# Fitting a nanobody to an acidic helical patch on a PucR family regulator

The chemical problem at this site is that its helices mix several carboxylates with an arginine, glycines, alanines and a few larger aliphatic side chains. A binder has to cover the nonpolar surface while compensating the charged groups for any water it displaces.

The target is a PucR family transcriptional regulator from Mycobacteriales, possibly a single domain of it, and the binder is a nanobody (VHH).

Target: MPLVLVHAPDAARGLAEAVLGPVLELPGEDRDTLLETLDQWFDCGGSNTEVAQRLNYHRNTIHQRLRRIETLTGRRCADPKSAAELYIALRAIRLDS

Starting nanobody: QVQLQESGGGLVQAGGSLRLSCAASGRTDSIRAMGWFRQAPGKEREFVAAIYLSVDTTYDADSVKGRFAISRDNAKNTVYLQMNSLKPEDTAVYYCAALTKISSVRDESNYDYWGQGTQVTVSS

Predicted starting complex, target first:
């Protein structure tokens, strides 16, 4: 549990809305696919190959999905500050549901 | 325990403008987003526009993009829909709605509270 979610839950929710809002607005199947890909990307330590193996897709598919997330959110997964914002935003969505 | 009251509807000629207002009362601190939906006779209710209140991020339906704009007051208790370049196909009952969780603002099933609606009629 990131400490911001414990101490400033409204700020974490605002970050989720600001950063992942464009993903949340996709049609349900597309939205769920991108959010699951991002979940697994963090769980796999940023390894596209490991995500592809776990989800049983080609790594190019995982790469394209992550590129879509980056385009929609304006955050690059390879940038540590952006990845931190994506992670907090994602955790806020998961704990709110 | 949120109440929503729309106002500002009416009759307007094509090409005209209207501004709708929606005042929220009750437990408004729980509201994450507010939106507008509309229902024309014989049609399903459709998304028009919404705003995430904490970050002022807005979304519009393609059919109204460039013509309608959602905004809110400083108190975050009232949202507005500025409707410009109105067309006869914009004729509908317009509903204000509020949602209290982080979820899609375009999906009407995510909205917990609804106003009674205000009629907008655009004559040719």
């Amino acid at each position: 549990m990131p400490l911001v979610l414990v101490h400033a839950p409204d700020a974490a929710r605002g970050l989720a809305e600001a950063v992942l809002g464009p993903v949340l607005e996709l049609p349900g199947e597309d939205r769920d696919t991108l959010l699951e890909t991002l979940d697994q990307w963090f769980d796999c330590g940023g390894s596209n190959t490991e995500v592809a193996q776990r989800l049983n897709y080609h790594r190019n598919t995982i790469h394209q999905r992550l590129r879509r997330i980056e385009t929609l959110t304006g955050r690059r997964c390879a940038d540590p500050k952006s990845a931190a914002e994506l992670y907090i935003a994602l955790r806020a969505i998961r704990l709110d549901s | 325990q949120v109440q929503l009251q729309e106002s500002g509807g009416g009759l307007v000629q094509a090409g005209g403008s209207l501004r709708l207002s929606c005042a929220a009362s009750g437990r408004t601190d729980s509201i994450r987003a507010m939106g507008w939906f509309r229902q024309a006779p014989g049609k399903e209710r459709e998304f028009v526009a919404a705003i995430y209140l904490s970050v002022d991020t807005t979304y519009d339906a393609d059919s109204v993009k460039g013509r309608f704009a959602i905004s809110r007051d400083n108190a975050k208790n009232t949202v507005y829909l500025q409707m410009n370049s109105l067309k006869p196909e914009d004729t509908a009952v317009y509903y204000c709605a509020a949602l209290t969780k982080i979820s899609s603002v375009r999906d009407e099933s995510n909205y917990d509270y609804w106003g009674q609606g205000t009629q907008v009629t655009v004559s040719s």

All structures and binding outcomes here are computed predictions, not measurements. Numbering is sequential along each chain and follows no antibody scheme. Each candidate is built from and compared with the parent, meaning the best design so far.

In the starting model, Arg32 in the binder's CDR1 forms salt bridges with target Asp10 and Glu17 and lies against target Arg13. In CDR2, Tyr52 rests on target Glu17 and hydrogen bonds to target Glu25, Ser54 hydrogen bonds to Glu17, Val55 covers target Gly14 and Ala18, and Tyr59 leans on Glu25. In CDR3, Ile102 sits among target Arg13, Ala16, Ala92, Ile93 and Asp96, while Ser104, Val105 and Arg106 of the same loop gather around target Glu25.

## Arg32Ser/Val105Tyr

Arg32Ser/Val105Tyr is predicted to bind far worse than the start. Serine cannot reproduce the arginine's salt bridges to target Asp10 and Glu17, and tyrosine adds bulk where the binder backbone hydrogen bonds to target Glu25. Either could be responsible, since the candidate has no reliable modelled placement.

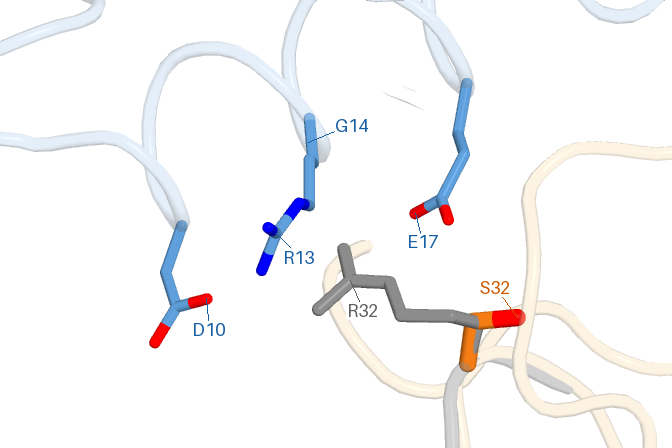
Arg32Ser is overlaid on the parent's pose near target Asp10, Arg13 and Glu17, with the old side chain gray, the new one orange and target residues blue. Here and below, any dashes link polar atoms that lie close in one sampled model; a bond that most other predictions lack is treated as absent in the text.

## Val105Thr/Arg106Lys

Val105Thr/Arg106Lys is expected to enhance affinity, and this candidate becomes the parent. Threonine keeps valine's branched shape and adds a side-chain hydrogen bond to target Glu25. Both positions retain their backbone bonds to that glutamate, although the salt bridge from 106 and the hydrogen bond from binder Tyr52 disappear. The new hydroxyl plausibly explains the gain, but its effect is not isolated.

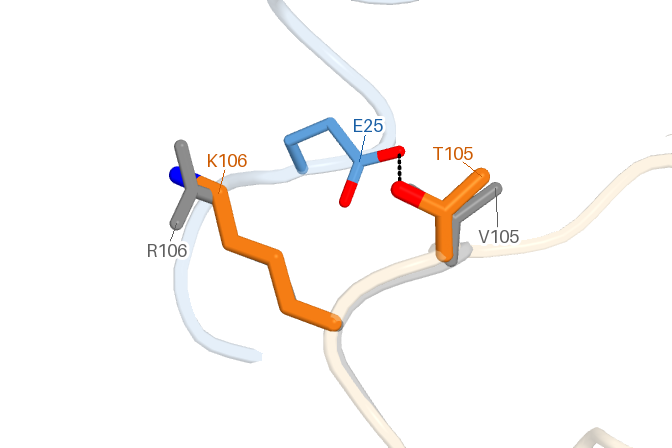
Val105Thr and Arg106Lys are shown beside target Glu25.

## Lys101Arg/Ile102Leu

Lys101Arg/Ile102Leu is predicted to diminish binding. Position 101 stays peripheral, with arginine only grazing target Asp96 and Ser97. Leucine keeps the contacts with target Arg13 and Asp96, including the backbone hydrogen bond, and also reaches target Glu17 and Ile93. These contacts do not explain the decline, and the parent stays.

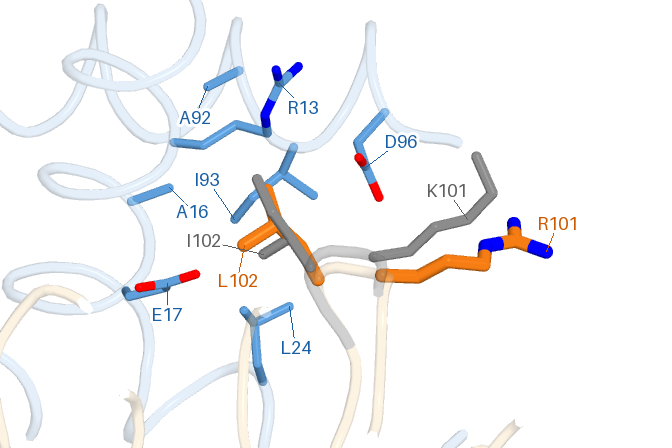
Ile102Leu and Lys101Arg appear with target Arg13, Glu17, Ile93 and Asp96.

## Arg32Tyr/Ser103Tyr

Arg32Tyr/Ser103Tyr is predicted to be severely damaging, and no dependable complex emerges. Position 32 loses the charge that pairs with target Asp10 and Glu17. Binder Ser103 only brushes target Glu25, but a large ring there might disturb the loop.

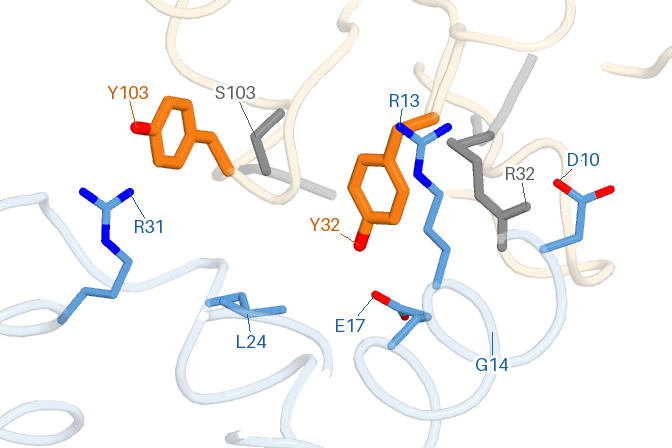
Arg32Tyr and Ser103Tyr are drawn with target Asp10, Arg13, Glu17, Leu24 and Arg31.

## Ile102Glu/Thr105Ser

Ile102Glu/Thr105Ser is expected to reduce affinity sharply. The binding geometry is uncertain, but in the parent's arrangement glutamate would replace a hydrophobic contact with a negative charge beside target Asp96. Serine keeps a hydroxyl for target Glu25 but gives up threonine's methyl group.

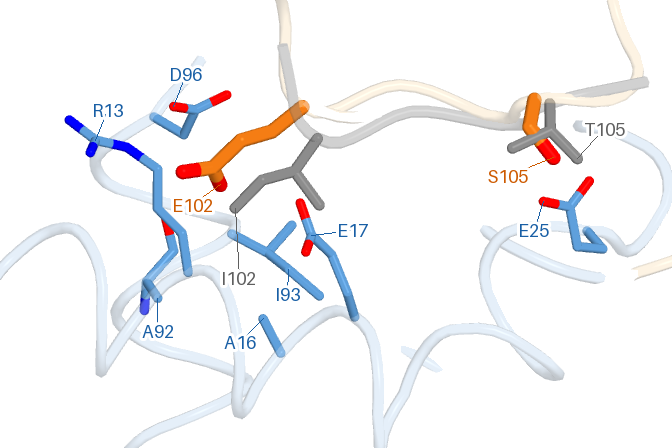
Ile102Glu and Thr105Ser are superimposed on the parent's pose near target Arg13, Glu25, Ile93 and Asp96.

## Lys101Asn/Thr105Tyr

With Lys101Asn/Thr105Tyr, the nanobody is predicted to bind much worse and cannot be placed reliably. Lys101 hardly meets target Asp96, whereas Thr105 holds target Glu25 through both backbone and side chain. Both candidates with Tyr105 fare badly, suggesting limited room, though each carries a second substitution.

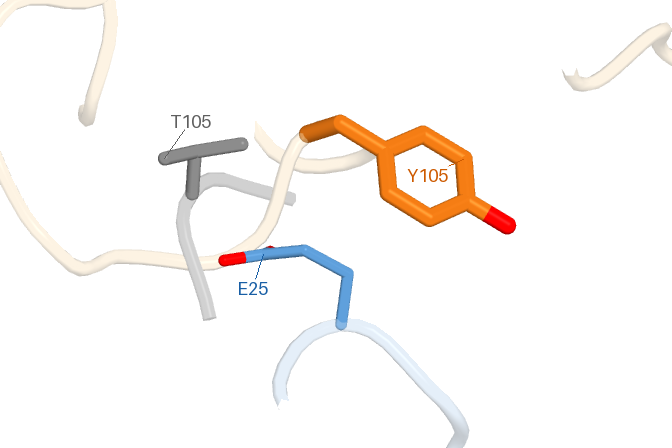
Thr105Tyr is shown next to target Glu25.

## Arg32Gln/Thr105Arg

A large loss of affinity is expected from Arg32Gln/Thr105Arg. Neutral glutamine cannot form salt bridges with target Asp10 or Glu17. Arginine at 105 complements target Glu25 in charge but may be too long to replace threonine's close hydrogen bond. There is no trustworthy pose to check this against.

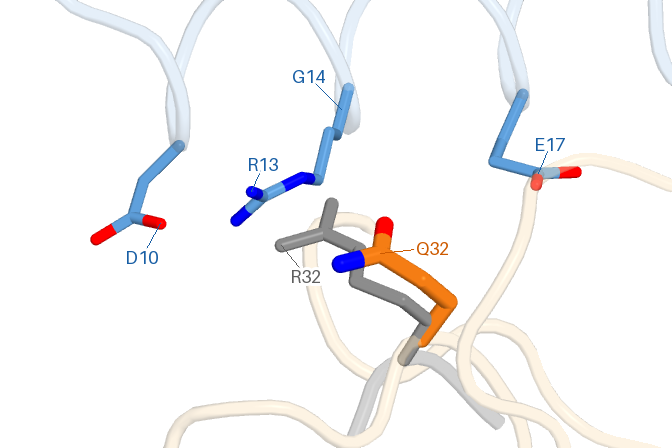
Arg32Gln appears among target Asp10, Arg13, Gly14 and Glu17.

## Ser104Glu/Lys106Glu

Ser104Glu/Lys106Glu is predicted to diminish binding greatly, leaving the interface unresolved. In the parent, the Ser104 side chain and Lys106 backbone hydrogen bond to target Glu25. Surrounding that carboxylate with more carboxylates probably creates repulsion.

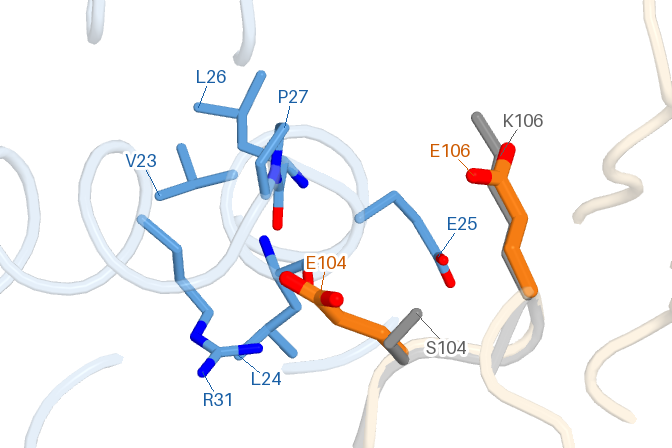
Ser104Glu and Lys106Glu are laid onto the parent's pose near target Leu24, Glu25, Pro27 and Arg31.

## Arg32Lys/Tyr59Arg

Arg32Lys/Tyr59Arg is predicted to be highly damaging, with no well-defined pose, so extra positive charge is not enough. Lysine may fail to span target Asp10 and Glu17 as arginine's broad guanidinium group does, and position 59 loses the ring that lies against target Glu25.

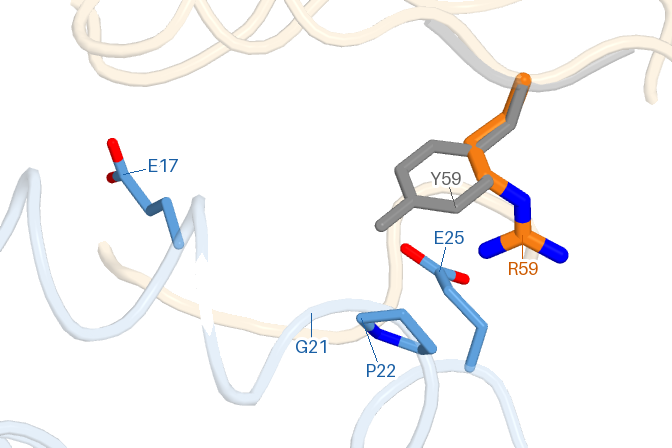
Tyr59Arg is overlaid on the parent's pose beside target Glu17, Gly21, Pro22 and Glu25.

## Tyr59Asn/Ser103Thr

The Tyr59Asn/Ser103Thr candidate is predicted to bind worse. Asn59 still contacts target Glu25 and adds a hydrogen bond to it, as does binder Tyr52. Thr103 only skims target Leu24, Glu25 and Arg31. The added hydrogen bonds may not repay the loss of aromatic surface, but the contacts give no clear explanation.

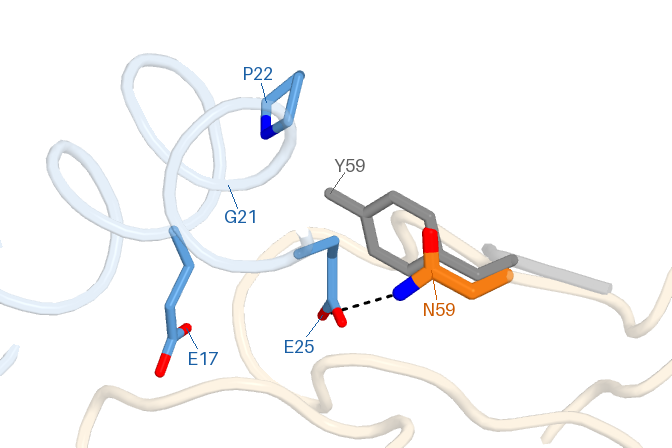
Tyr59Asn is drawn with target Glu17, Gly21, Pro22 and Glu25.

## Ser103Gln/Lys106Leu

Ser103Gln/Lys106Leu is expected to reduce affinity substantially, and the model finds no convincing placement. Leucine removes a positive charge near target Glu25 and might shift the backbone that bonds to it. Glutamine enlarges a position that has little target contact in the parent.

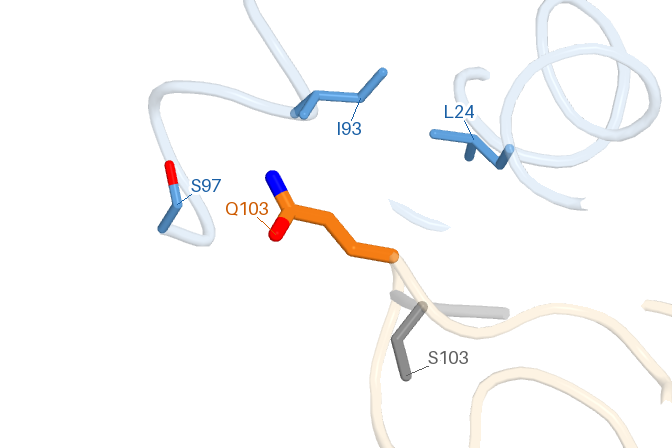
Ser103Gln is shown with target Leu24, Ile93 and Ser97.

## Ser104Tyr/Lys106Trp

Far worse binding is predicted for Ser104Tyr/Lys106Trp. Both parent residues fit against target Glu25 and hydrogen bond to it. Large aromatics could crowd this turn of the loop, although the new contacts cannot be assigned.

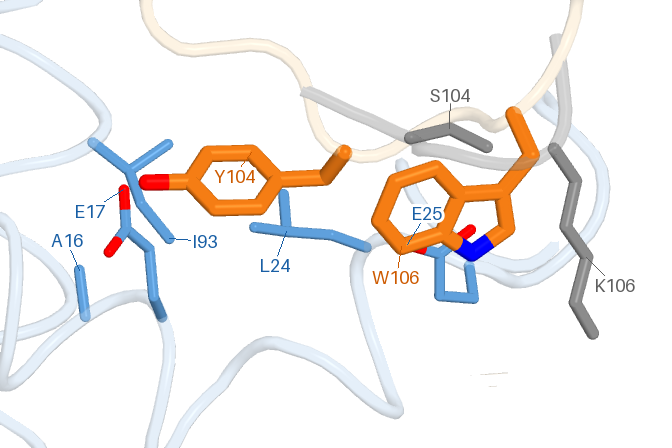
Ser104Tyr and Lys106Trp are superimposed on the parent's pose near target Glu17, Leu24, Glu25 and Ile93.

## Tyr52Asp/Ser54Asp

Tyr52Asp/Ser54Asp is predicted to be very damaging and yields no credible pose. The ring resting on target Glu17 and the hydroxyl bonded to it both become carboxylates, making charge repulsion a likely cause.

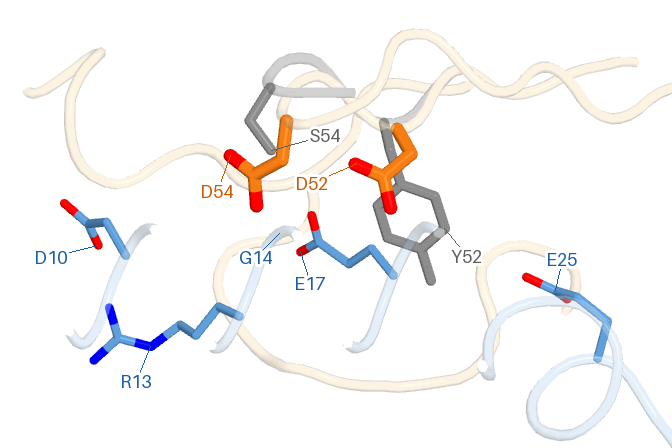
Tyr52Asp and Ser54Asp are laid onto the parent's pose with target Asp10, Arg13, Glu17 and Glu25.

## Arg32Tyr/Tyr52Lys

Arg32Tyr/Tyr52Lys is expected to reduce affinity. Lys52 gains salt bridges to target Glu17 and Glu25, while Tyr32 keeps only the contact with target Arg13. The rest of the binder adjusts: Ser30 and Ser54 engage target Arg13 and Val55 reaches Glu17, but Ser54 loses its hydrogen bond to Glu17 and Lys106 releases Glu25. A cation at 52 looks chemically suitable, yet the losses elsewhere may outweigh it.

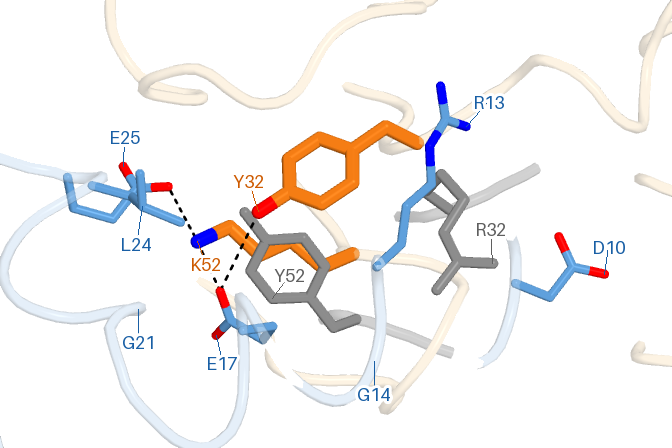
Arg32Tyr and Tyr52Lys appear with target Asp10, Arg13, Glu17 and Glu25.

## Tyr52Arg/Lys101Arg

Tyr52Arg/Lys101Arg is predicted to boost binding greatly, and both substitutions pass into the new parent. Arg52 preserves tyrosine's contact with target Glu17 and adds a salt bridge to target Glu25, while Arg101 remains at the fringe near target Asp96. That points to position 52, without isolating it.

The gain comes despite losing the Arg32 salt bridge to target Asp10, the Val55 contact with target Gly14 and the Lys106 backbone bond to target Glu25, so these appear dispensable here.

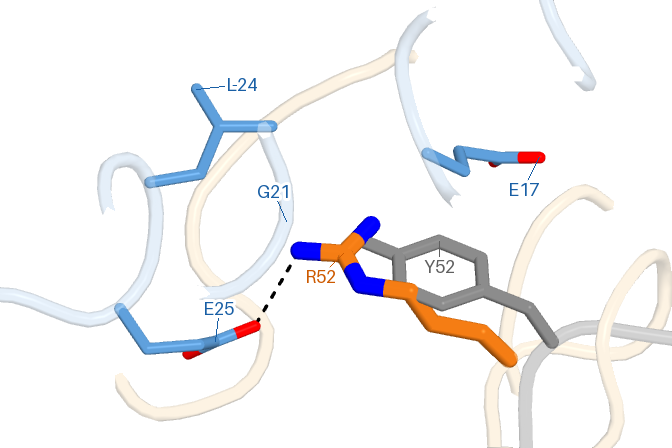
Tyr52Arg is shown with target Glu17, Gly21, Leu24 and Glu25.

## Arg52Asn/Tyr59Trp

Arg52Asn/Tyr59Trp is predicted to bind far worse than this parent. Asn52 hydrogen bonds to target Glu17 but forfeits the salt bridge to target Glu25. Trp59 covers target Pro22 as well as Glu25, binder Lys106 regains its backbone bond, and Ile102 loses contact with target Ala16. The result is consistent with the charge pair at 52 mattering more than the added neutral contacts, although tryptophan may carry its own cost.

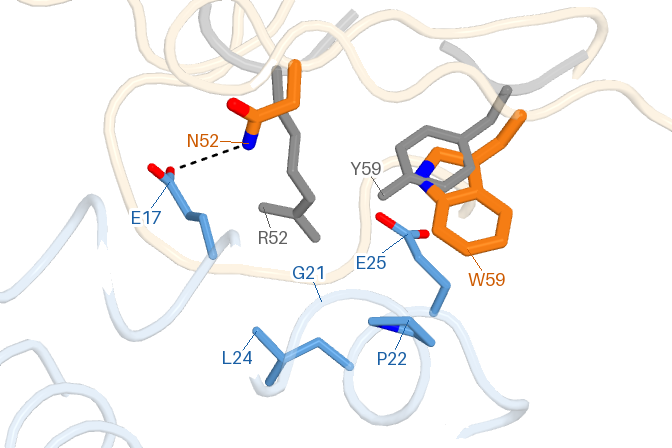
Arg52Asn and Tyr59Trp are drawn beside target Glu17, Pro22 and Glu25.

## Ser54His/Ile102Leu

Ser54His/Ile102Leu is predicted to be advantageous and is carried forward. His54 gives up serine's hydrogen bond and scarcely contacts target Glu17. Leu102 trades target Ala16 for Glu17, Ala92 and Ile93 while keeping its contacts with target Arg13 and Asp96. Binder Val55 and Ser104 also settle against target Glu17 and Glu25, respectively.

Broader packing may explain the gain. However, Leu102 also appears in the unfavorable Lys101Arg/Ile102Leu candidate, so its value may depend on Arg52 or His54, or the benefit may come from histidine.

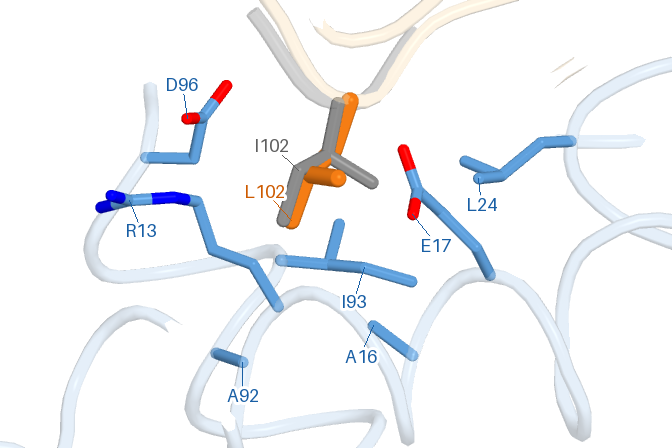
Ile102Leu appears among target Arg13, Ala16, Glu17, Ala92, Ile93 and Asp96.

## What this target wants from a binder

The best design overall carries Tyr52Arg/Ser54His/Lys101Arg/Ile102Leu/Val105Thr/Arg106Lys. It is predicted to bind far better than the start, with a confidently modelled interface.

Final nanobody: QVQLQESGGGLVQAGGSLRLSCAASGRTDSIRAMGWFRQAPGKEREFVAAIRLHVDTTYDADSVKGRFAISRDNAKNTVYLQMNSLKPEDTAVYYCAALTRLSSTKDESNYDYWGQGTQVTVSS

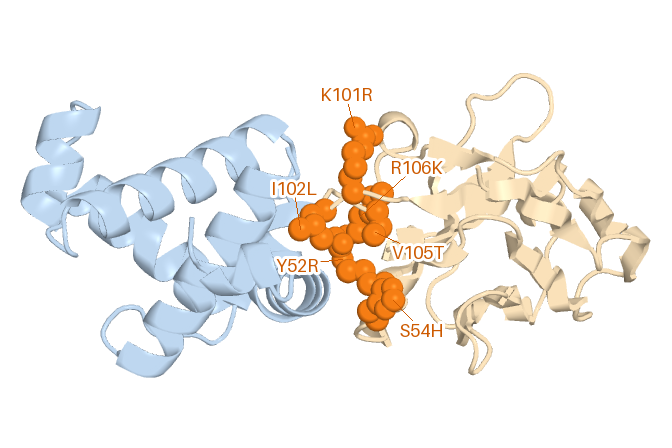
The final complex shows the target in pale blue and the binder in pale orange, with side chains that differ from the start as orange spheres.

The predictions favor precisely placed positive charge, with binder Arg32 paired to target Glu17 and binder Arg52 to target Glu25. Around Glu25 they favor the binder's small hydroxyl residues Ser104 and Thr105, backed by Tyr59 and a long basic side chain at 106. They also favor aliphatic cover, with binder Val55 over target Gly14 and Ala18, and leucine or isoleucine at 102 against target Arg13, Ala92 and Ile93, its backbone bonded to target Asp96.

The predictions argue against replacing binder Arg32 or Tyr59, placing acids opposite the target's carboxylates, or putting bulky aromatics at binder positions 103 to 106. Because every candidate changes two residues, these preferences are patterns across pairs, and the contribution of any single substitution remains an inference.